The starting design is an antibody Fv modelled against the uncharacterized protein MT3158 from Mycobacterium tuberculosis. Its heavy CDR3 lies across a group of histidine-rich target loops, flanked by the other heavy loops and by the light chain, which also reaches a target helix. Every structure and every verdict on binding here comes from computational prediction, not from measurement.

Target sequence: MVRETRVRVARVYEDIDPDDGQRVLVDRIWPHGIRKDDQRVGIWCKDVAPSKELREWYHHQPERFDEFASRYQEELHDSAALAELRKLTGRSVVTPVTATRHVARSHAAVLAQLLNGR

Starting design: VH: EVQLVESGGGLVKPGGSLRLSCAASGFTFSEYFMHWVRQTPEKRLEWVATIFDTGSISYFPDSVKGRFTISRDNAKNSLYLQMNSLRAEDTAVYYCARVADWYDLPYILAIDVWGQGTTVTVSS VL: DIVMTQTPLSLSVTPGQPASISCKSSQRLEESDDDTFLNWYLQKPGQSPQLLIYYLSYRYSGVPDRFSGSGSGTDFTLKISRVEAEDVGVYYCMQDTNDSVTFGGGTKVEIK

Computed backbone of the complex, before any changes:
């Protein structure tokens, strides 16, 4: 099996890295200060974001990250939005982007792990 | 020990300019969005400006757009407000304000730390 | 601009009794995914404002549980279940939607 190109993650407010390939905004809410035509947001895939209930349960409690990731993966079971992201990874590097600066403990990091593992 | 200390307020004539400073301590300043918020003599609170953690994005209400500029120097833990073409209605106490860091809710711009304020009076 | 209207302008409360403060917005604060970016602050006499409630209903760290926030659409409420002497001051609501920040006009709470 050919190792797939590494799925990257980035913060939406950072400068575009030439190695990002296709950037995909994976937040449910449009980021503050970002115009709708801003190039830093490639495709907006809001439907892949965690439910409102899961985000509120997680609620700035980074010690909950392992359980958050497990529950988020359950939400993504049969997700059409996740399936579309997987198709993109077959054609190019994909970089999920998110507004939080805490990228490593975010849903974007969970997505990157899922996409790299398949 | 988180502190925000404003300075640079004073009396200025209409049409004049003034530069406010805010010294931050007790936290990693470069990781936080910041606001300037003013309180009028009538005790109304008014948002004046927002600047993002890197300084790359800032925005203002229409009432001050084009007259005020917000900036930050993350190496010096300092926030600034340049106020030009001042008017009587700009008279207020100006607060430096830290936006809380909301891990999974980065869209909330609530203020978790306020400075003590510096007074700007615009009068003939 | 989103206008935030608070009522009442002032409130005189017997200690131990409940208080309720209304904040109404000129347009819905719920964005495309139903998040409501409404916050409440208290400014005690001689002090800078302090955060009480953020994200509609979440108490900030150290805020007593007698404070609660609620609402939807354009109508929002801060409740104090039992007012104490230390709760005296001016309460402000704040919205932060659509790259815009506006405050309500304030509600003064006093002990009678």

Positions are numbered sequentially along each chain, not by an antibody scheme. At the centre, heavy Y103, P106 and Y107 rest on target P62, A99 and I29, respectively, while light D99 hydrogen-bonds to target H32. Around them, heavy E31 and D53 form salt bridges with target R101 and R11, and light D33 and D35 with target R28 and R55. Each step mutates the best design so far, called the parent sequence.

Step 1 changes heavy Y to Q at position 103, P to G at 106 and L to F at 109, with light D to Y at 99. Predicted binding is greatly reduced. The mutations remove an aromatic ring from target H60, P62 and H102, a rigid proline from target A99 and T100, and a carboxylate from target H32. The variant cannot be placed reliably, so its new contacts are unknown.

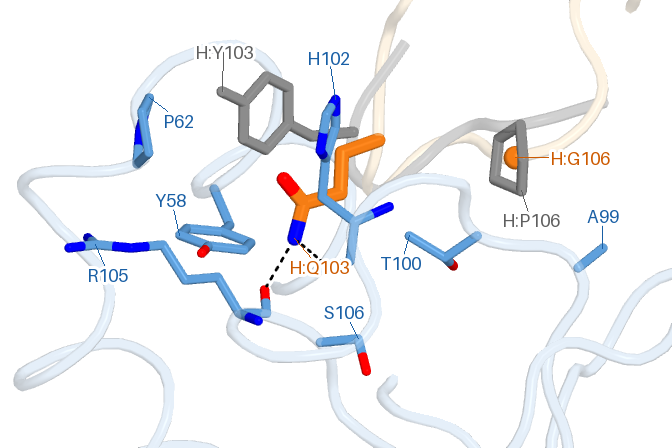
Heavy Y to Q at 103 and P to G at 106 near target P62, A99, T100 and H102, with old side chains gray, new ones orange and target residues blue. Here and below, any dashes link polar atoms that lie close in one sampled model; the text counts only contacts that most of the models share.

Step 2 combines heavy D to W at position 101 and W to S at 102 with light Y to N at both 54 and 55. This reduces predicted binding. Heavy W101 covers target H60, R101 and H102 but lacks the aspartate's hydrogen bond to H102. The three smaller side chains lose hold of target H60, H59 and E56, and the binder shifts. Short polar groups probably cannot span the gaps the rings fill.

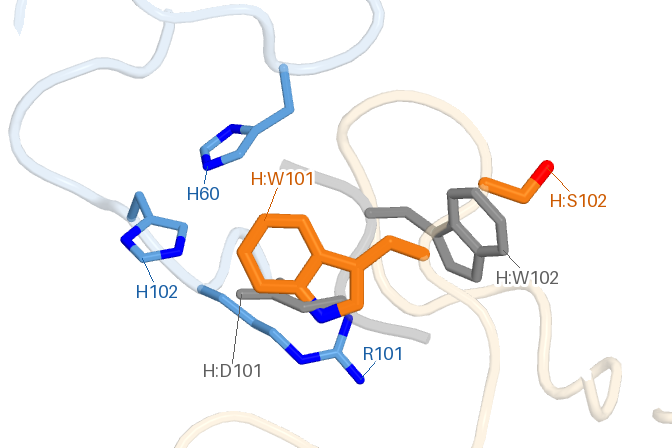
Heavy D to W at 101 and W to S at 102, beside target H60, R101 and H102.

In step 3, the mutations are heavy I to V at position 57 and L to F at 109, with light D to G at 34 and Y to F at 58. Predicted binding is reduced. The shorter valine only grazes target Y13 and G33, and heavy P106 leaves target A99. The other mutated sites keep their partners, and light F58 adds target E56, so no single cause stands out.

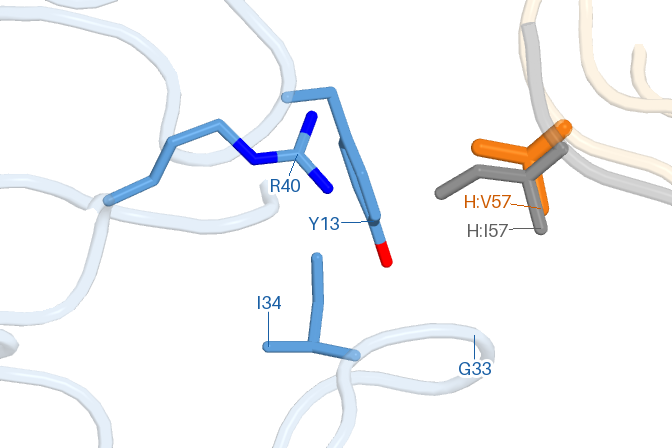
Heavy I to V at 57, with target Y13 and G33.

Step 4 makes one mutation, light D to Y at position 33, and predicted binding is essentially unchanged. The salt bridge to target R28 goes, but tyrosine lies against target R28 and K46 and hydrogen-bonds to D47. The exchange appears about even, and the parent sequence stays.

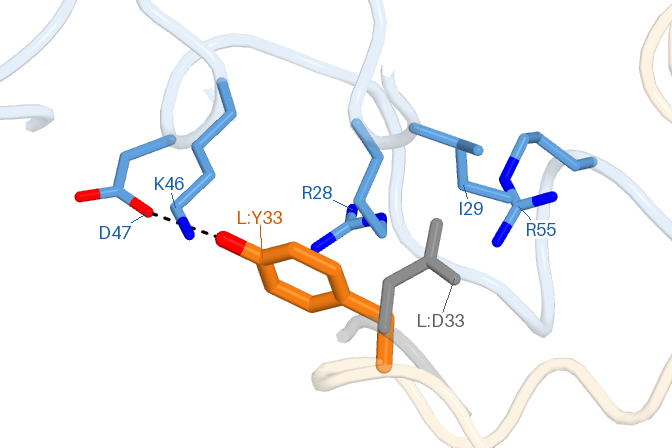
Light D to Y at 33, among target R28, K46 and D47.

Step 5 changes heavy S to R at position 56, D to G at 104 and L to F at 109. The result is reduced predicted binding. Arginine gains a salt bridge to target D15, and phenylalanine keeps the contact with target H32. Glycine gives up the aspartate's hydrogen bonds to the backbone of target H59 and H60, while heavy P106 slips off target A99. The three effects cannot be separated.

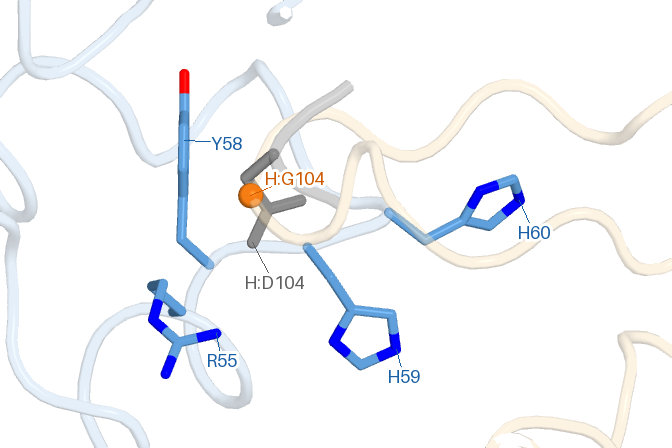
Heavy D to G at 104, near target Y58, H59 and H60.

Step 6 joins heavy D to G at position 104 and L to F at 109 with light D to G at 34. Predicted binding is probably reduced. Heavy G104 again makes little contact, light G34 loses the backbone hydrogen bond to target K52, and heavy F109 sits on target H32 as leucine does. New contacts with target Y13 and R101 seem not to compensate.

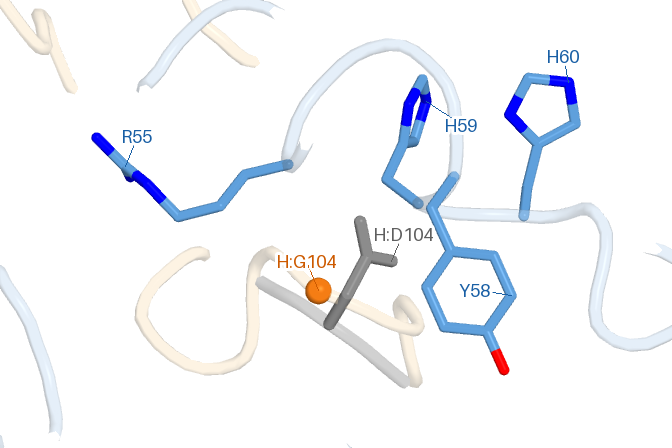
Heavy D to G at 104, with target R55, Y58 and H59.

Step 7 takes heavy D to G at position 104 with light D to G at 34 and Y to F at 58. Predicted binding is improved, and this variant becomes the parent sequence. Both glycines shed hydrogen bonds, but light F58 covers target E56 as well as H59, and heavy Y103 gains packing and a backbone-to-backbone hydrogen bond with target H59. A flexible glycine next door may let that tyrosine settle. However, each of these mutations also appears in a rejected variant, so the benefit seems to depend on the combination.

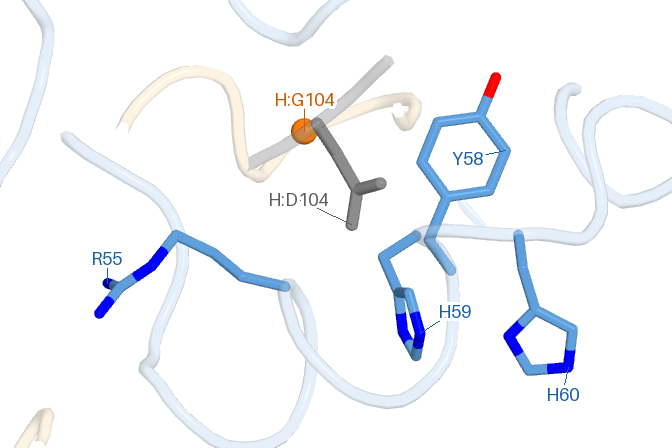
Heavy D to G at 104, beside target R55, Y58, H59 and H60.

Step 8 introduces heavy I to V at position 57 and L to F at 109, with light T to F at 97 and N to T at 98. Together they improve predicted binding, and all four carry forward. Heavy V57 lets go of target Y13. Heavy F109 stays on target H32, which light F97 and T98 now brush and the light D96 backbone now hydrogen-bonds. Heavy Y107 switches a hydrogen bond from target D27 to R55. A closer enclosure of target H32 is a plausible explanation, though no mutation is isolated.

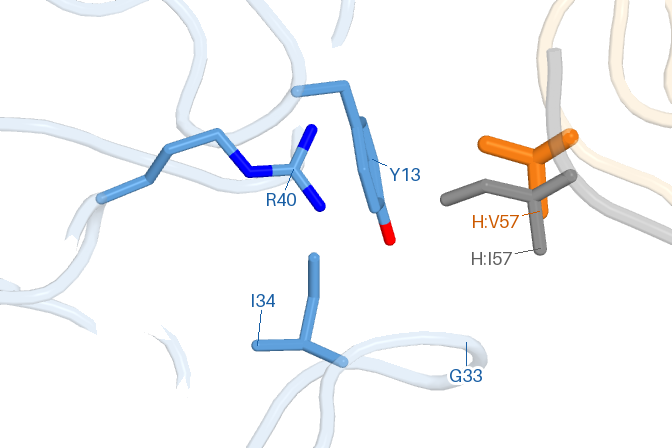
Heavy I to V at 57, near target Y13, G33 and I34.

Step 9 changes heavy D to T at position 101, with light Y to N at 55 and F to N at 58. Predicted binding is sharply reduced. Neutral threonine hydrogen-bonds to target R101 but loses the aspartate's salt bridge there and its bond to target H102. The asparagines scarcely reach target E56, where both rings rest in the parent sequence. Lost charge pairing and lost aromatic cover probably both contribute.

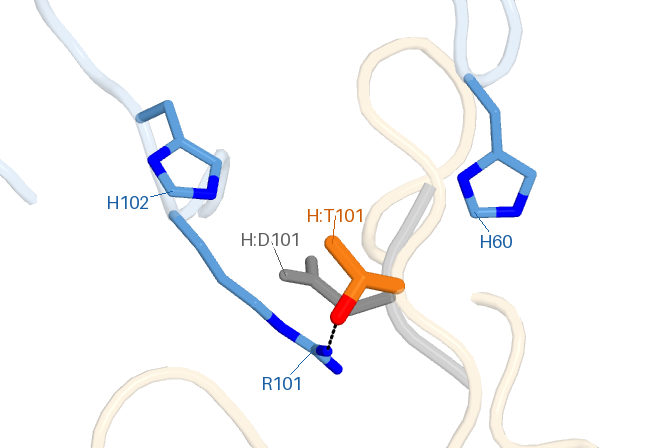
Heavy D to T at 101, with target H60, R101 and H102.

Step 10 brings heavy F to E at position 33, with light E to M at 31 and G to Y at 34. A large reduction in predicted binding follows. Locally the contacts look favorable: heavy E33 bridges to target R11 and R101, light M31 keeps target I29, and light Y34 engages target K52. Heavy E31 does lose its own bridge to target R101, perhaps through competition between acids, but the contacts do not explain so large a drop.

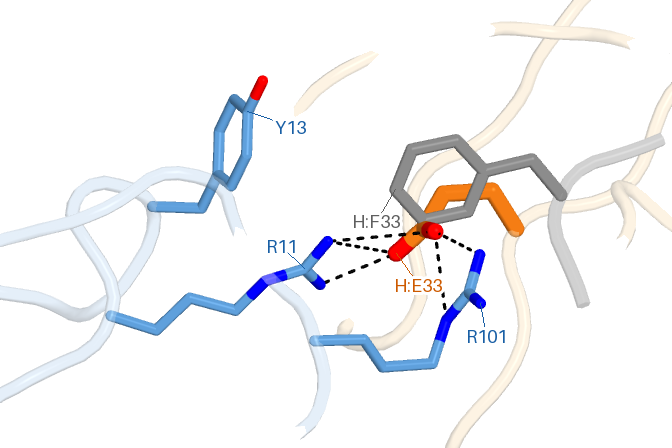
Heavy F to E at 33, among target R11, Y13 and R101.

With heavy E to Y at position 31, heavy F to T at 109 and light D to H at 99, step 11 greatly reduces predicted binding. Tyrosine trades the salt bridge with target R101 for packing on H102. Heavy T109 and light H99 only skim target H32, and the aspartate's hydrogen bonds to target H32 and G33 vanish. Two anchoring sites appear to loosen at once.

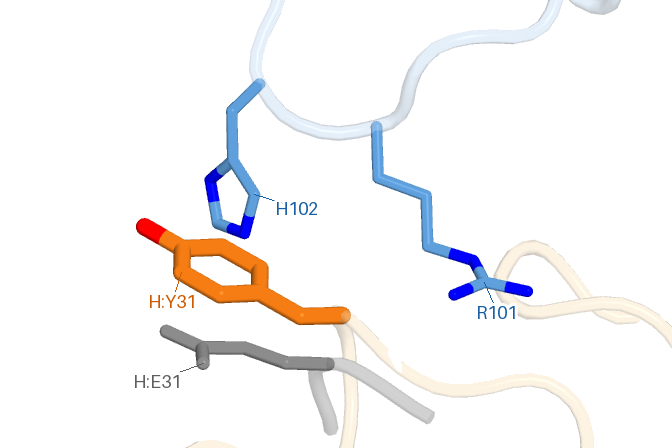
Heavy E to Y at 31, beside target R101 and H102.

Step 12 changes heavy F to I at position 33, with light S to E at 32 and Y to S at 55. Predicted binding is much reduced. Light E32 forms salt bridges with target R28 and K46, where serine offers a hydrogen bond to R28. But light S55 leaves target E56, heavy I33 loses the ring's faint contact with target R11 and Y13, and heavy D101 loses its bridge to target R101. These losses may outweigh the added charge pairs.

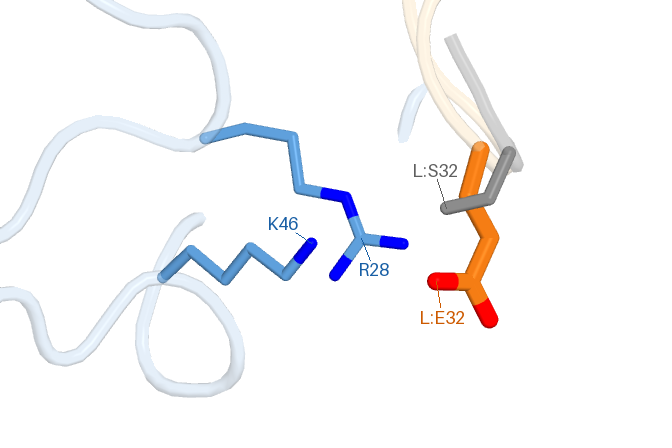
Light S to E at 32, with target R28 and K46.

Step 13 substitutes heavy F to S at position 52, Y to A at 103 and P to G at 106, plus light D to S at 99. Predicted binding is slightly reduced. The smaller residues give up packing on target Y13, Y58, A99, T100 and R105, among others. Heavy A103 keeps target P62 and the backbone bond to H59, and light S99 still holds target H32 and G33. These may cushion the loss, though its mildness is not fully explained.

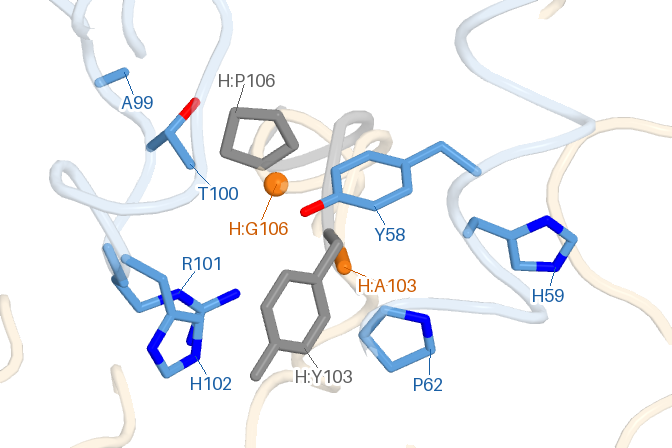
Heavy Y to A at 103 and P to G at 106, near target H59, P62, A99 and T100.

Step 14 changes heavy Y to S at position 103, Y to I at 107 and F to S at 109. Here predicted binding is greatly reduced. In the parent sequence these rings meet the target around P62, I29 and H32, respectively; without them, no dependable arrangement of the complex emerges. They probably help seat heavy CDR3 as a group.

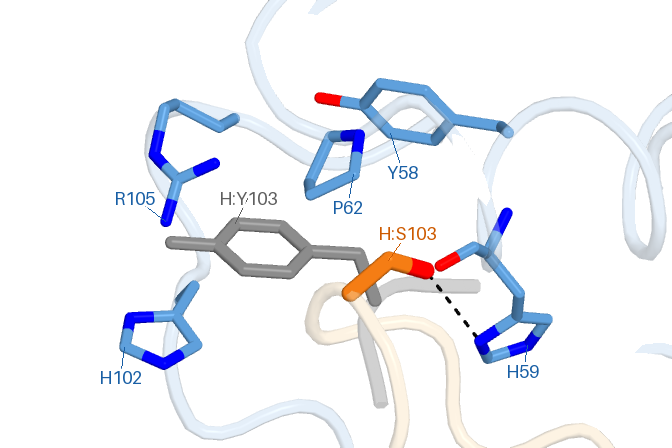
Heavy Y to S at 103, among target Y58, P62, H102 and R105.

Step 15, light V to F at position 101, leaves predicted binding about unchanged and is not kept. The ring reaches target H32, which valine does not, while heavy E31 loses a backbone bond to target R101. That histidine may already be covered well enough.

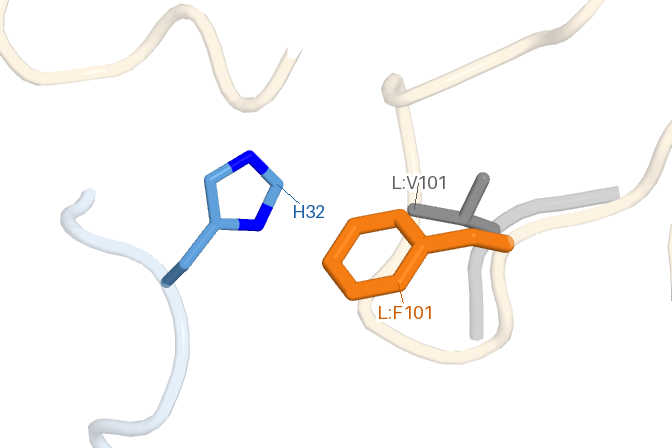
Light V to F at 101, beside target H32.

Step 16 changes heavy W to Y at position 102. Predicted binding is slightly improved, and tyrosine enters the parent sequence. Tryptophan touches target H59 and H60, whereas tyrosine keeps only H59, and heavy Y103 stops packing on that residue. The gain belongs to this mutation alone, but the contacts do not explain it.

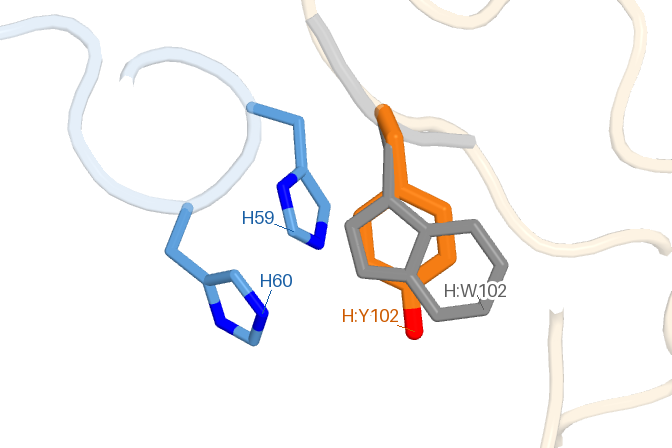
Heavy W to Y at 102, with target H59 and H60.

In step 17, heavy S to R at position 56, predicted binding is effectively unchanged. Neither side chain holds the target, and the bridge to target D15 from step 5 does not recur. Heavy Y103 gains hydrogen bonds to target H102 and R105 without evident benefit, and serine stays.

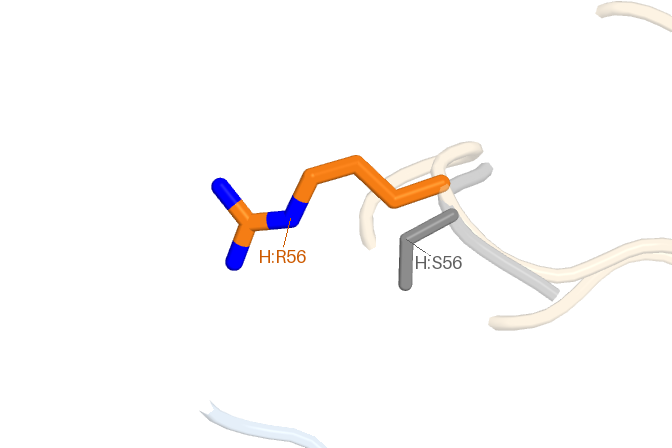
Heavy S to R at 56, with no target residue near enough to draw.

Step 18 applies light V to F at position 101 to the current parent sequence. Predicted binding is again about unchanged. Phenylalanine once more adds contact with target H32, supporting the idea that further cover there is dispensable, and valine stays.

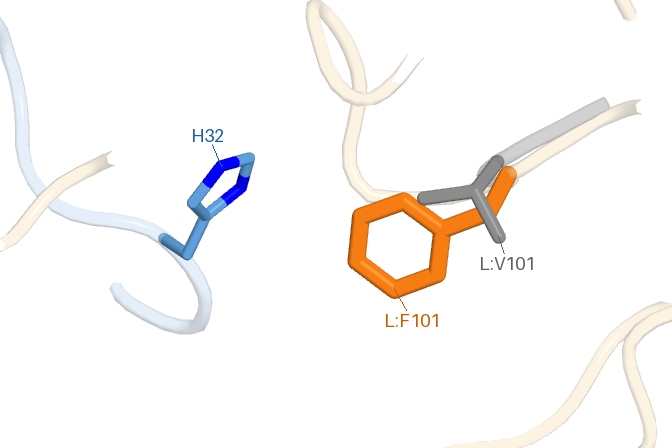
Light V to F at 101, next to target H32.

The best design overall comes from step 16, with predicted binding greatly improved over the start and a confidently modelled interface. It carries heavy V57, Y102, G104 and F109, with light G34, F58, F97 and T98.

Final design: VH: EVQLVESGGGLVKPGGSLRLSCAASGFTFSEYFMHWVRQTPEKRLEWVATIFDTGSVSYFPDSVKGRFTISRDNAKNSLYLQMNSLRAEDTAVYYCARVADYYGLPYIFAIDVWGQGTTVTVSS VL: DIVMTQTPLSLSVTPGQPASISCKSSQRLEESDGDTFLNWYLQKPGQSPQLLIYYLSFRYSGVPDRFSGSGSGTDFTLKISRVEAEDVGVYYCMQDFTDSVTFGGGTKVEIK

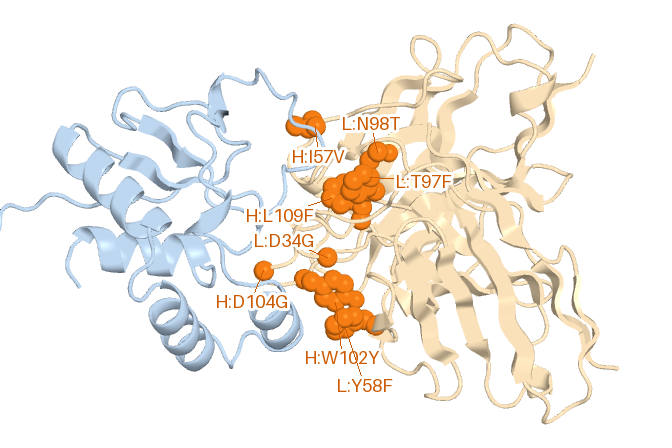
The final complex, with the target pale blue, the binder pale orange and side chains that differ from the start as orange spheres.

Against this target, the predictions favor an aromatic centre bordered by acids. In heavy CDR3, Y103 lies among target Y58, P62, H102 and R105, heavy P106 covers target A99 and T100, and heavy Y107 meets target I29. Target H32 is best served by a mix of packing, from heavy F52 and F109, and hydrogen bonds, from light D99 and the light D96 backbone. The target helix bearing E56 and H59 favors rings at light 54, 55 and 58, with tyrosine slightly preferred to tryptophan at heavy 102. Aspartates at heavy 53 and 101 and light 33 and 35 pair with target R11, R101, R28 and R55. Glycines at heavy 104 and light 34 are favored in combination with light F58.

The predictions disfavor variants that swap the helix-facing rings for short polar residues, strip several rings from heavy CDR3, or remove the acids facing target R101, although this evidence comes from grouped mutations. Extra salt bridges and more bulk around target H32 do not by themselves ensure better predicted binding.